Engineer: The target is a Transcription regulator PadR N-terminal domain-containing protein.
Target sequence: MLRRIILGFMGLHILYHASREPITGAFIMKELERHGYNVSPGTIYPLLRKMESSGLLKSRWEVRNGRKVRIYEITQEGLKLLEEGRKKVRELCNEILGEKK
Starting minibinder: HPRPLTEAEKRRLKRIIRQLAELIIFQAAFEVFLELNGSPGELSPEERARIEREYEEFKREVEREVERLNEEIDRN

Computed backbone of the complex, before any changes:
């Protein structure tokens, strides 16, 4: 079950970045690594595909530097799930860091 | 010998434990949702039921641990 929880946090991070701008797998691997996740292509690319198949992301091909890259964008269902996750994180942070407002 | 917790401190710790439990359950639920709905390879009905049972059992384990920790807090 621990791996499922970690993948859930990775998924929430992916939704966050996709809500701000279209993303690539390479971009999100780099960002998750910076945040301390242990990431590999064998973990990230299946996760992105599952998120797309589940309706949380959609993808398209784009040409960048003469090569085709897959671009992921958040869907309305993805935005709804992101906000649910944000609410729970915010509630916990408010308790741990003390009441602010 | 540490001092006893105040009632306010006990309530705050219980809120933190509940909120951590809810976040952990949410993240596990999110991954289970992706597994059940994100295939190109469809899971068998048996595999789906196993995943769902594992998740429900996990939720019950978390609730039991929350209850245990709340009781420990009340004793301090």
């Amino acid at each position: 079950m621990l791996r499922r929880i970690i993948l859930g946090f990775m998924g929430l991070h992916i939704l966050y970045h996709a809500s701000r701008e279209p993303i690539t797998g390479a971009f999100i691997m780099k960002e998750l690594e910076r945040h301390g996740y242990n990431v590999s292509p064998g973990t990230i690319y299946p996760l992105l595909r599952k998120m797309e198949s589940s309706g949380l992301l959609k993808s398209r091909w784009e040409v960048r530097n003469g090569r085709k890259v897959r671009i992921y964008e958040i869907t309305q269902e993805g935005l709804k799930l992101l906000e649910e996750g944000r609410k729970k994180v915010r509630e916990l942070c408010n308790e741990i860091l003390g009441e602010k407002k | 010998h540490p001092r006893p917790l105040t009632e306010a401190e006990k309530r705050r710790l219980k809120r933190i434990i509940r909120q951590l439990a809810e976040l952990i359950i949410f993240q596990a639920a999110f991954e289970v949702f992706l597994e059940l709905n994100g295939s190109p390879g469809e899971l068998s009905p048996e595999e789906r039921a196993r995943i769902e049972r594992e998740y429900e059992e996990f939720k019950r384990e978390v609730e039991r641990e929350v209850e245990r920790l709340n009781e420990e807090i009340d004793r301090n």
The structures and binding effects we discuss, however plausible, are computed, not measured. The first candidate carries A49E, on the binder's second helix. Would it help or hurt the predicted interaction with the target?

Analyst: Neither, really; it is predicted to bind about as well as the start. A49 has no lasting contact with the target, and E49 makes none either. Adding a negative charge there probably matters little because the site sits away from the interface. The start remains the best design so far.

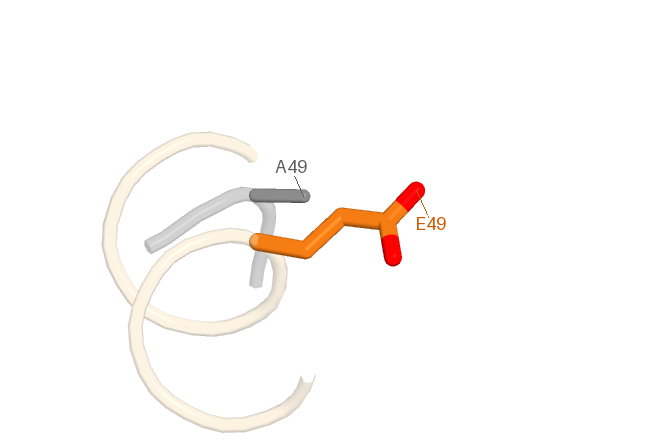
A49E in close-up, with the old side chain in gray and the new one in orange; no target residue is near enough to be drawn. Throughout, dashed lines are the polar contacts of just the one model drawn; only those that persist from model to model count as bonds in the text.

Engineer: Next is E31V, on helix 1. E31 lies against the target's R4 and L7 and forms a salt bridge with R4. Should this candidate be considered a downgrade from the best design so far?

Analyst: No, an upgrade, by prediction. V31 gives up the salt bridge but still rests on R4 and L7. Nearby, the binder's E35 now also lies against R4, while F30 loses its contact with the target's L15. A likely reason for the gain is that valine, being nonpolar, suits L7 better than a charged glutamate does. E31V is carried forward.

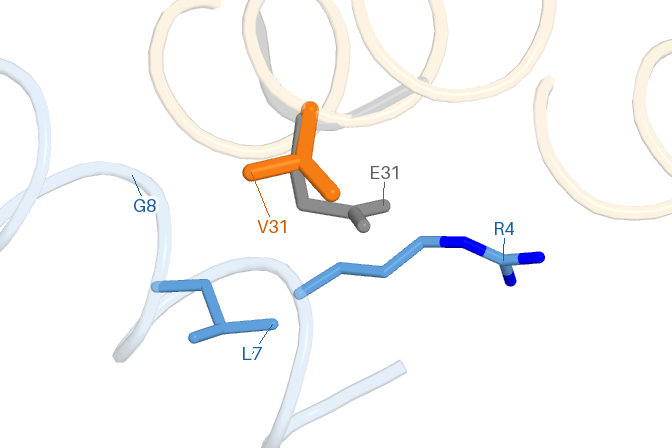
E31V in close-up, with the target's R4, L7 and G8.

Engineer: Now F30Q, one position earlier on helix 1. F30 sits among the target's G8, G11, L12, L56 and L81. If we swap in glutamine, is the binder expected to hold onto the target any differently?

Analyst: Yes, it loses hold, and by a large margin in the predictions. The model no longer settles on a trustworthy placement for the binder, so there are no new contacts to read. F30 fills a mostly greasy pocket, and a polar glutamine is probably a poor replacement for that aromatic ring. The best design so far keeps F30, along with V31.

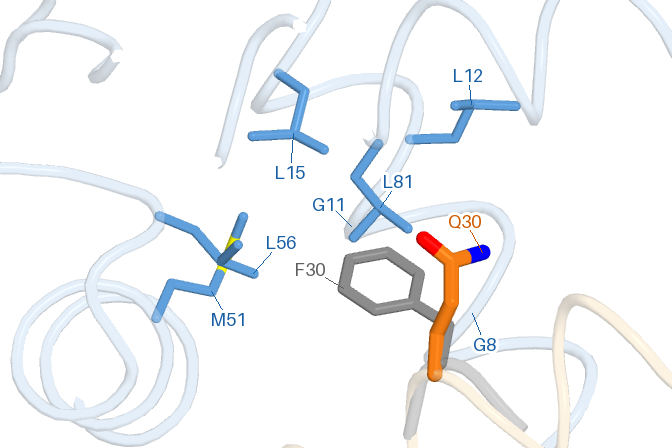
F30Q in close-up, with the target's G8, G11, L12, L15, M51, L56 and L81.

Engineer: The next mutation is L34F, further along helix 1, where L34 touches K50 and M51 of the target. Is predicted binding enhanced by this candidate?

Analyst: No, it is greatly diminished. Again the model gives no dependable pose. Both side chains are hydrophobic, so greasiness alone can't account for the drop; the larger phenylalanine may simply be too bulky beside K50 and M51. L34 stays.

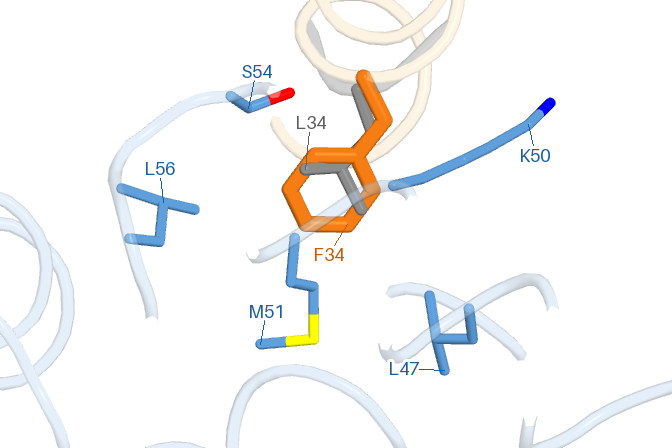
L34F in close-up, with the target's L47, K50, M51, S54 and L56.

Engineer: R12Q is at the start of helix 1. The R12 side chain hydrogen-bonds to the backbone of the target's E95. Would glutamine there help or hurt the predicted interaction?

Analyst: Hurt. The candidate ranks plainly worse, though not drastically so. Q12 still hydrogen-bonds to the backbone of E95, so the listed contact doesn't explain the loss. One plausible factor is charge: arginine is positive and glutamine neutral, and this end of the target carries the acidic E91 and E95. R12 is kept.

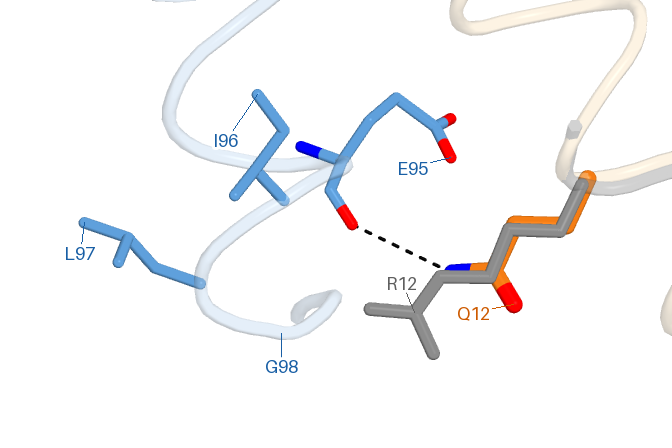
R12Q in close-up, with the target's E95, I96, L97 and G98.

Engineer: Then N37L, near the end of helix 1. N37 only grazes the target's S53 and S54. We would like to know whether leucine makes this candidate a downgrade from the best design so far.

Analyst: Yes, a severe downgrade, as predicted. A light contact might suggest a forgiving position, yet with L37 the model finds no pose it can stand behind. The small contact it replaces is not enough to explain so large a fall. Perhaps a greasy leucine is unwelcome beside two polar serines. N37 stays.

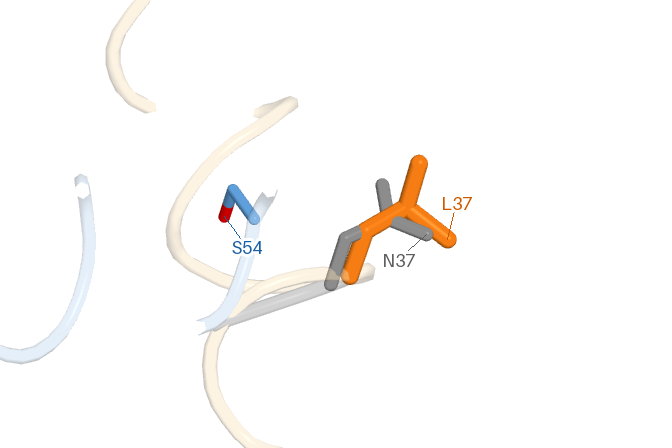
N37L in close-up, with the target's S54.

Engineer: F33D is also on helix 1. F33 rests against S54 and L56 of the target. If we swap in aspartate, is the binder expected to hold on any differently?

Analyst: Yes, it loses hold, ranking worse in the predictions. D33 has no lasting contact with the target, so the touch on S54 and L56 is gone. A small, charged aspartate can't replace the hydrophobic surface phenylalanine offers L56, which probably accounts for at least part of the loss. F33 is retained.

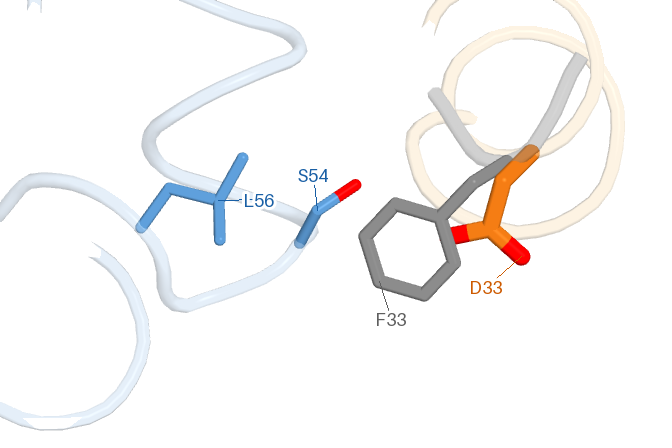
F33D in close-up, with the target's S54 and L56.

Engineer: Back to position 31, where the best design so far has valine against R4 and L7. V31L keeps the residue hydrophobic but makes it slightly larger. Is predicted binding enhanced?

Analyst: No, it is strongly diminished. The pose becomes unreliable, so the model can't show what L31 would touch. The contacts don't explain why such a modest change costs so much. They do show that being hydrophobic isn't sufficient here. V31 stays.

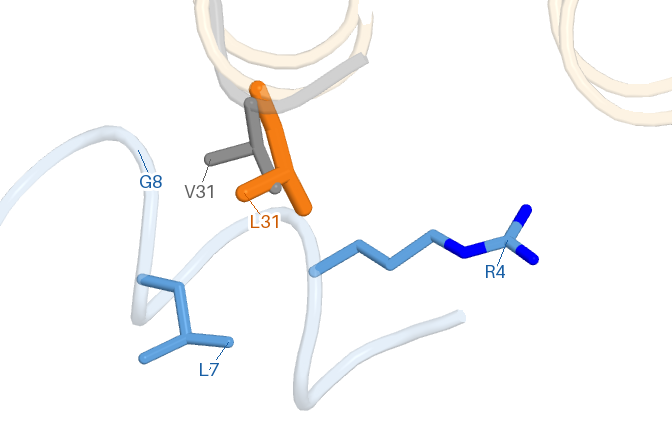
V31L in close-up, with the target's R4, L7 and G8.

Engineer: Q27W comes next, on helix 1. Q27 lies against I5, G8, F9 and L12 of the target, and its side chain hydrogen-bonds to the backbone of F9. Would tryptophan help or hurt the predicted interaction?

Analyst: Hurt, and badly. The model no longer places the binder with any assurance. Tryptophan could in principle offer the hydrophobic neighbors more surface, but it is much larger than glutamine, and there may not be room for it. Q27 is kept for now.

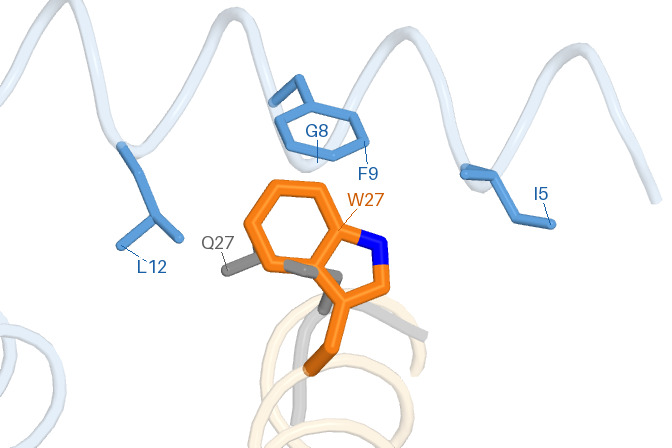
Q27W in close-up, with the target's I5, G8, F9 and L12.

Engineer: V31F tries an aromatic ring at position 31. Should this candidate be considered a downgrade from the best design so far?

Analyst: Yes, a downgrade, according to the predictions, though the pose survives this time. F31 still touches R4 and L7 and reaches L47 as well. So the mutation adds a contact and still ranks worse, which the contact list can't explain. It is a useful warning against equating more contacts with better binding. V31 remains.

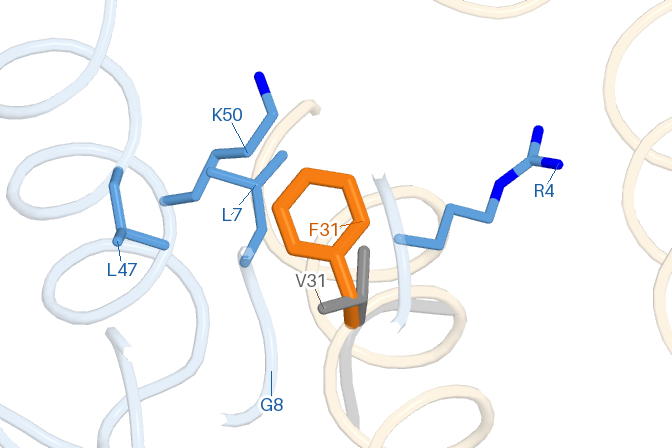
V31F in close-up, with the target's R4, L7, G8, L47 and K50.

Engineer: G38W puts a large ring where helix 1 has a glycine. The backbone of G38 hydrogen-bonds to the target's S54. Does the binder hold onto the target any differently in the prediction?

Analyst: Yes, it loses hold and ranks worse. W38 lies against R49, K50 and S53, but the backbone hydrogen bond to S54 disappears. Elsewhere, R12 gains a hydrogen bond to the backbone of I96. These new contacts evidently don't make up the difference; losing the bond to S54 may be part of the cost. G38 stays.

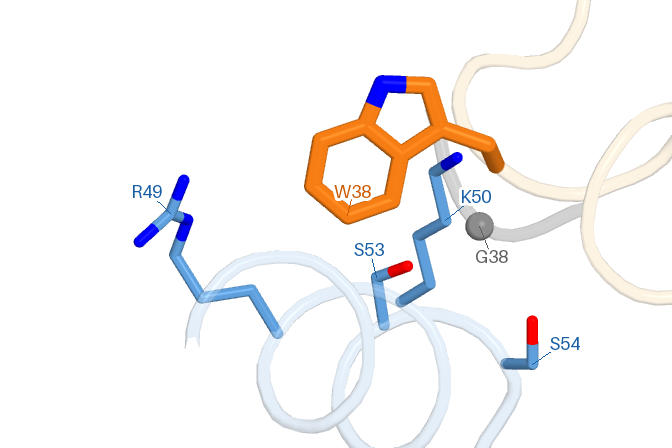
G38W in close-up, with the target's R49, K50, S53 and S54.

Engineer: A28V is on helix 1, where A28 has only a slight contact with the target's M1. Is predicted binding enhanced by the extra bulk?

Analyst: Yes, enhanced. V28 now meets M1, R4 and I5. Other contacts shift too: R12 adds a hydrogen bond to the backbone of I96 and F30 touches L15, while Q27 and F58 let go of I5 and E35 no longer lies against R4. The gain plausibly comes from valine's larger hydrophobic surface near M1 and I5. A28V joins E31V in the best design so far.

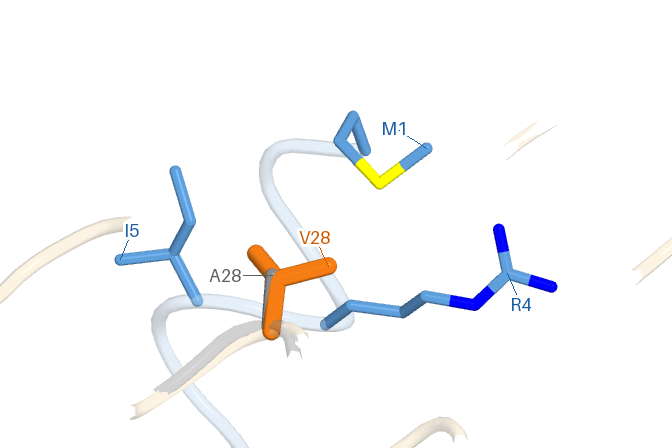
A28V in close-up, with the target's M1, R4 and I5.

Engineer: With V28 and V31 in place, Q27 still touches G8 and F9 and keeps its side-chain hydrogen bond to the backbone of F9. Would Q27R help or hurt the predicted interaction?

Analyst: Hurt, by a wide margin. The model can't settle on a credible pose. Arginine is long and positively charged, probably a poor match for a spot beside G8 and F9. Q27 stays in place.

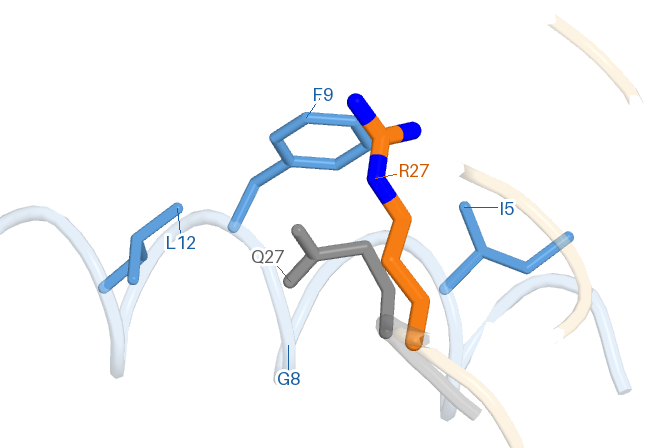
Q27R in close-up, laid onto the earlier design's pose, with the target's I5, G8, F9 and L12.

Engineer: Q27A goes the other way, to a small side chain that can't form that hydrogen bond. Is this candidate a downgrade from the best design so far?

Analyst: No, an upgrade, as modelled. A27 loses the hydrogen bond to F9 but still rests on G8 and F9. The likeliest reading is that a small, nonpolar residue suits this spot, and that the hydrogen bond was worth less than it looked. Q27A is carried forward with E31V and A28V.

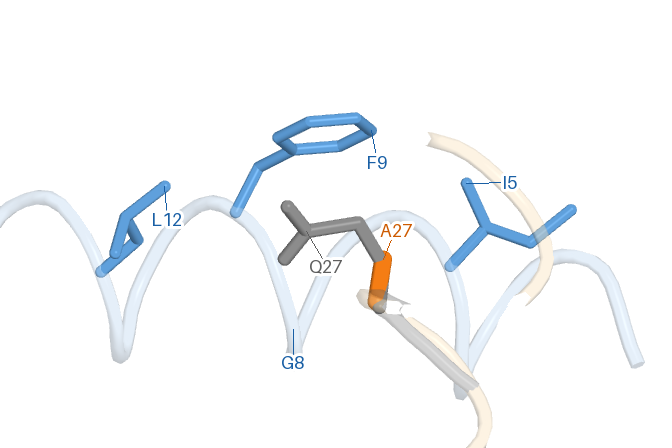
Q27A in close-up, with the target's I5, G8, F9 and L12.

Engineer: N70S is on helix 2, where N70 has no lasting contact with the target. Is the binder expected to hold on any differently?

Analyst: Not really; same as before, by prediction. S70 doesn't reach the target either. F26 and F30 both pick up contact with L12, but the ranking hardly moves. Swapping one small polar residue for another away from the interface probably changes little. N70 is kept.

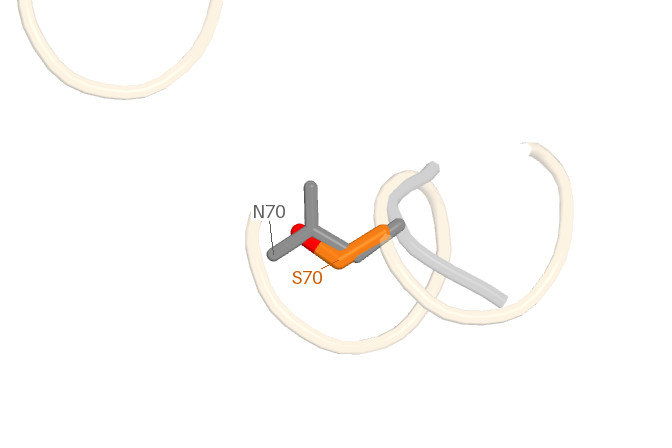
N70S in close-up; no target residue is near enough to be drawn.

Engineer: I16E returns to the early part of helix 1, where I16 lies against E95 and I96 of the target. Is predicted binding enhanced?

Analyst: No, diminished. E16 still touches E95, but now sets one negative charge near another, and the contact with I96 is gone. E22 gains a salt bridge with K88, and L23 also touches K88, yet the candidate ranks worse. Repulsion between E16 and E95 is a reasonable explanation. I16 stays.

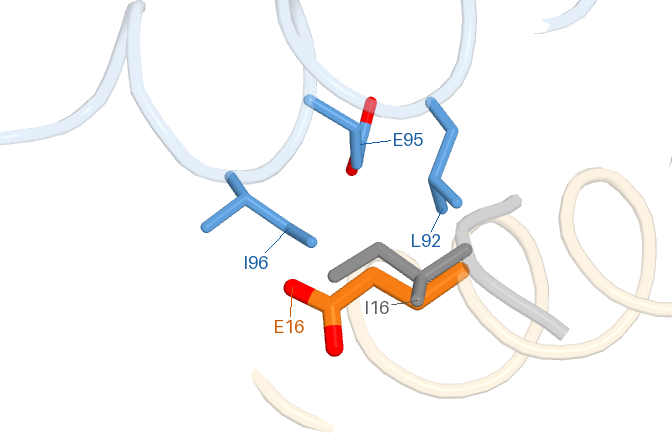
I16E in close-up, with the target's L92, E95 and I96.

Engineer: And L20A, also on helix 1, where L20 touches the target's L92. Would trimming it help or hurt the predicted interaction?

Analyst: Neither, really; the prediction is essentially level. A20 still touches L92, so the smaller hydrophobic side chain seems to be enough here. L20 is retained.

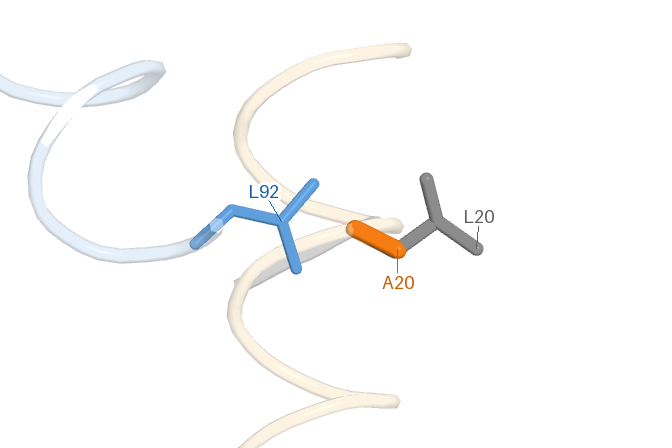
L20A in close-up, with the target's L92.

Engineer: Which design finishes on top, then?

Analyst: The one carrying E31V, A28V and Q27A. It is predicted to bind far better than the start, and its modelled interface is a confident one.
Final design: HPRPLTEAEKRRLKRIIRQLAELIIFAVAFVVFLELNGSPGELSPEERARIEREYEEFKREVEREVERLNEEIDRN

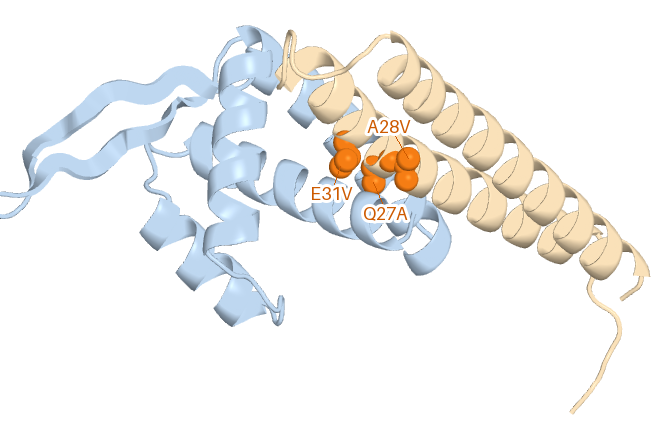
The whole final complex, target in pale blue and binder in pale orange, with the side chains that differ from the start as orange spheres.

Engineer: What does this target want from a binder?

Analyst: The predictions favor a first helix that carries most of the interface, with side chains matched closely to their neighbors. F30 and F33 should stay aromatic: F30 sits among G8, G11, L15, L56 and L81, and the polar replacements tried at both positions lost ground. L34 should stay leucine beside K50 and M51, since phenylalanine fared far worse.

Position 31 favors valine against R4 and L7; glutamate, leucine and phenylalanine all ranked lower, so neither charge nor extra bulk is advisable. Position 28 gains from valine over alanine near R4 and I5. Position 27 wants something small beside G8 and F9: alanine beat glutamine, while tryptophan and arginine failed badly.

Near E95, keep R12 positive and I16 hydrophobic, and avoid adding negative charge. Near S53 and S54, keep N37 and G38, as the large or greasy replacements tried there lost out. Position 20 tolerates leucine or alanine against L92, and positions 49 and 70 look free to vary, at least for the single mutation tried at each. Above all, don't count contacts: V31F and G38W both gained some and still ranked worse, while Q27A gave up a hydrogen bond and ranked better.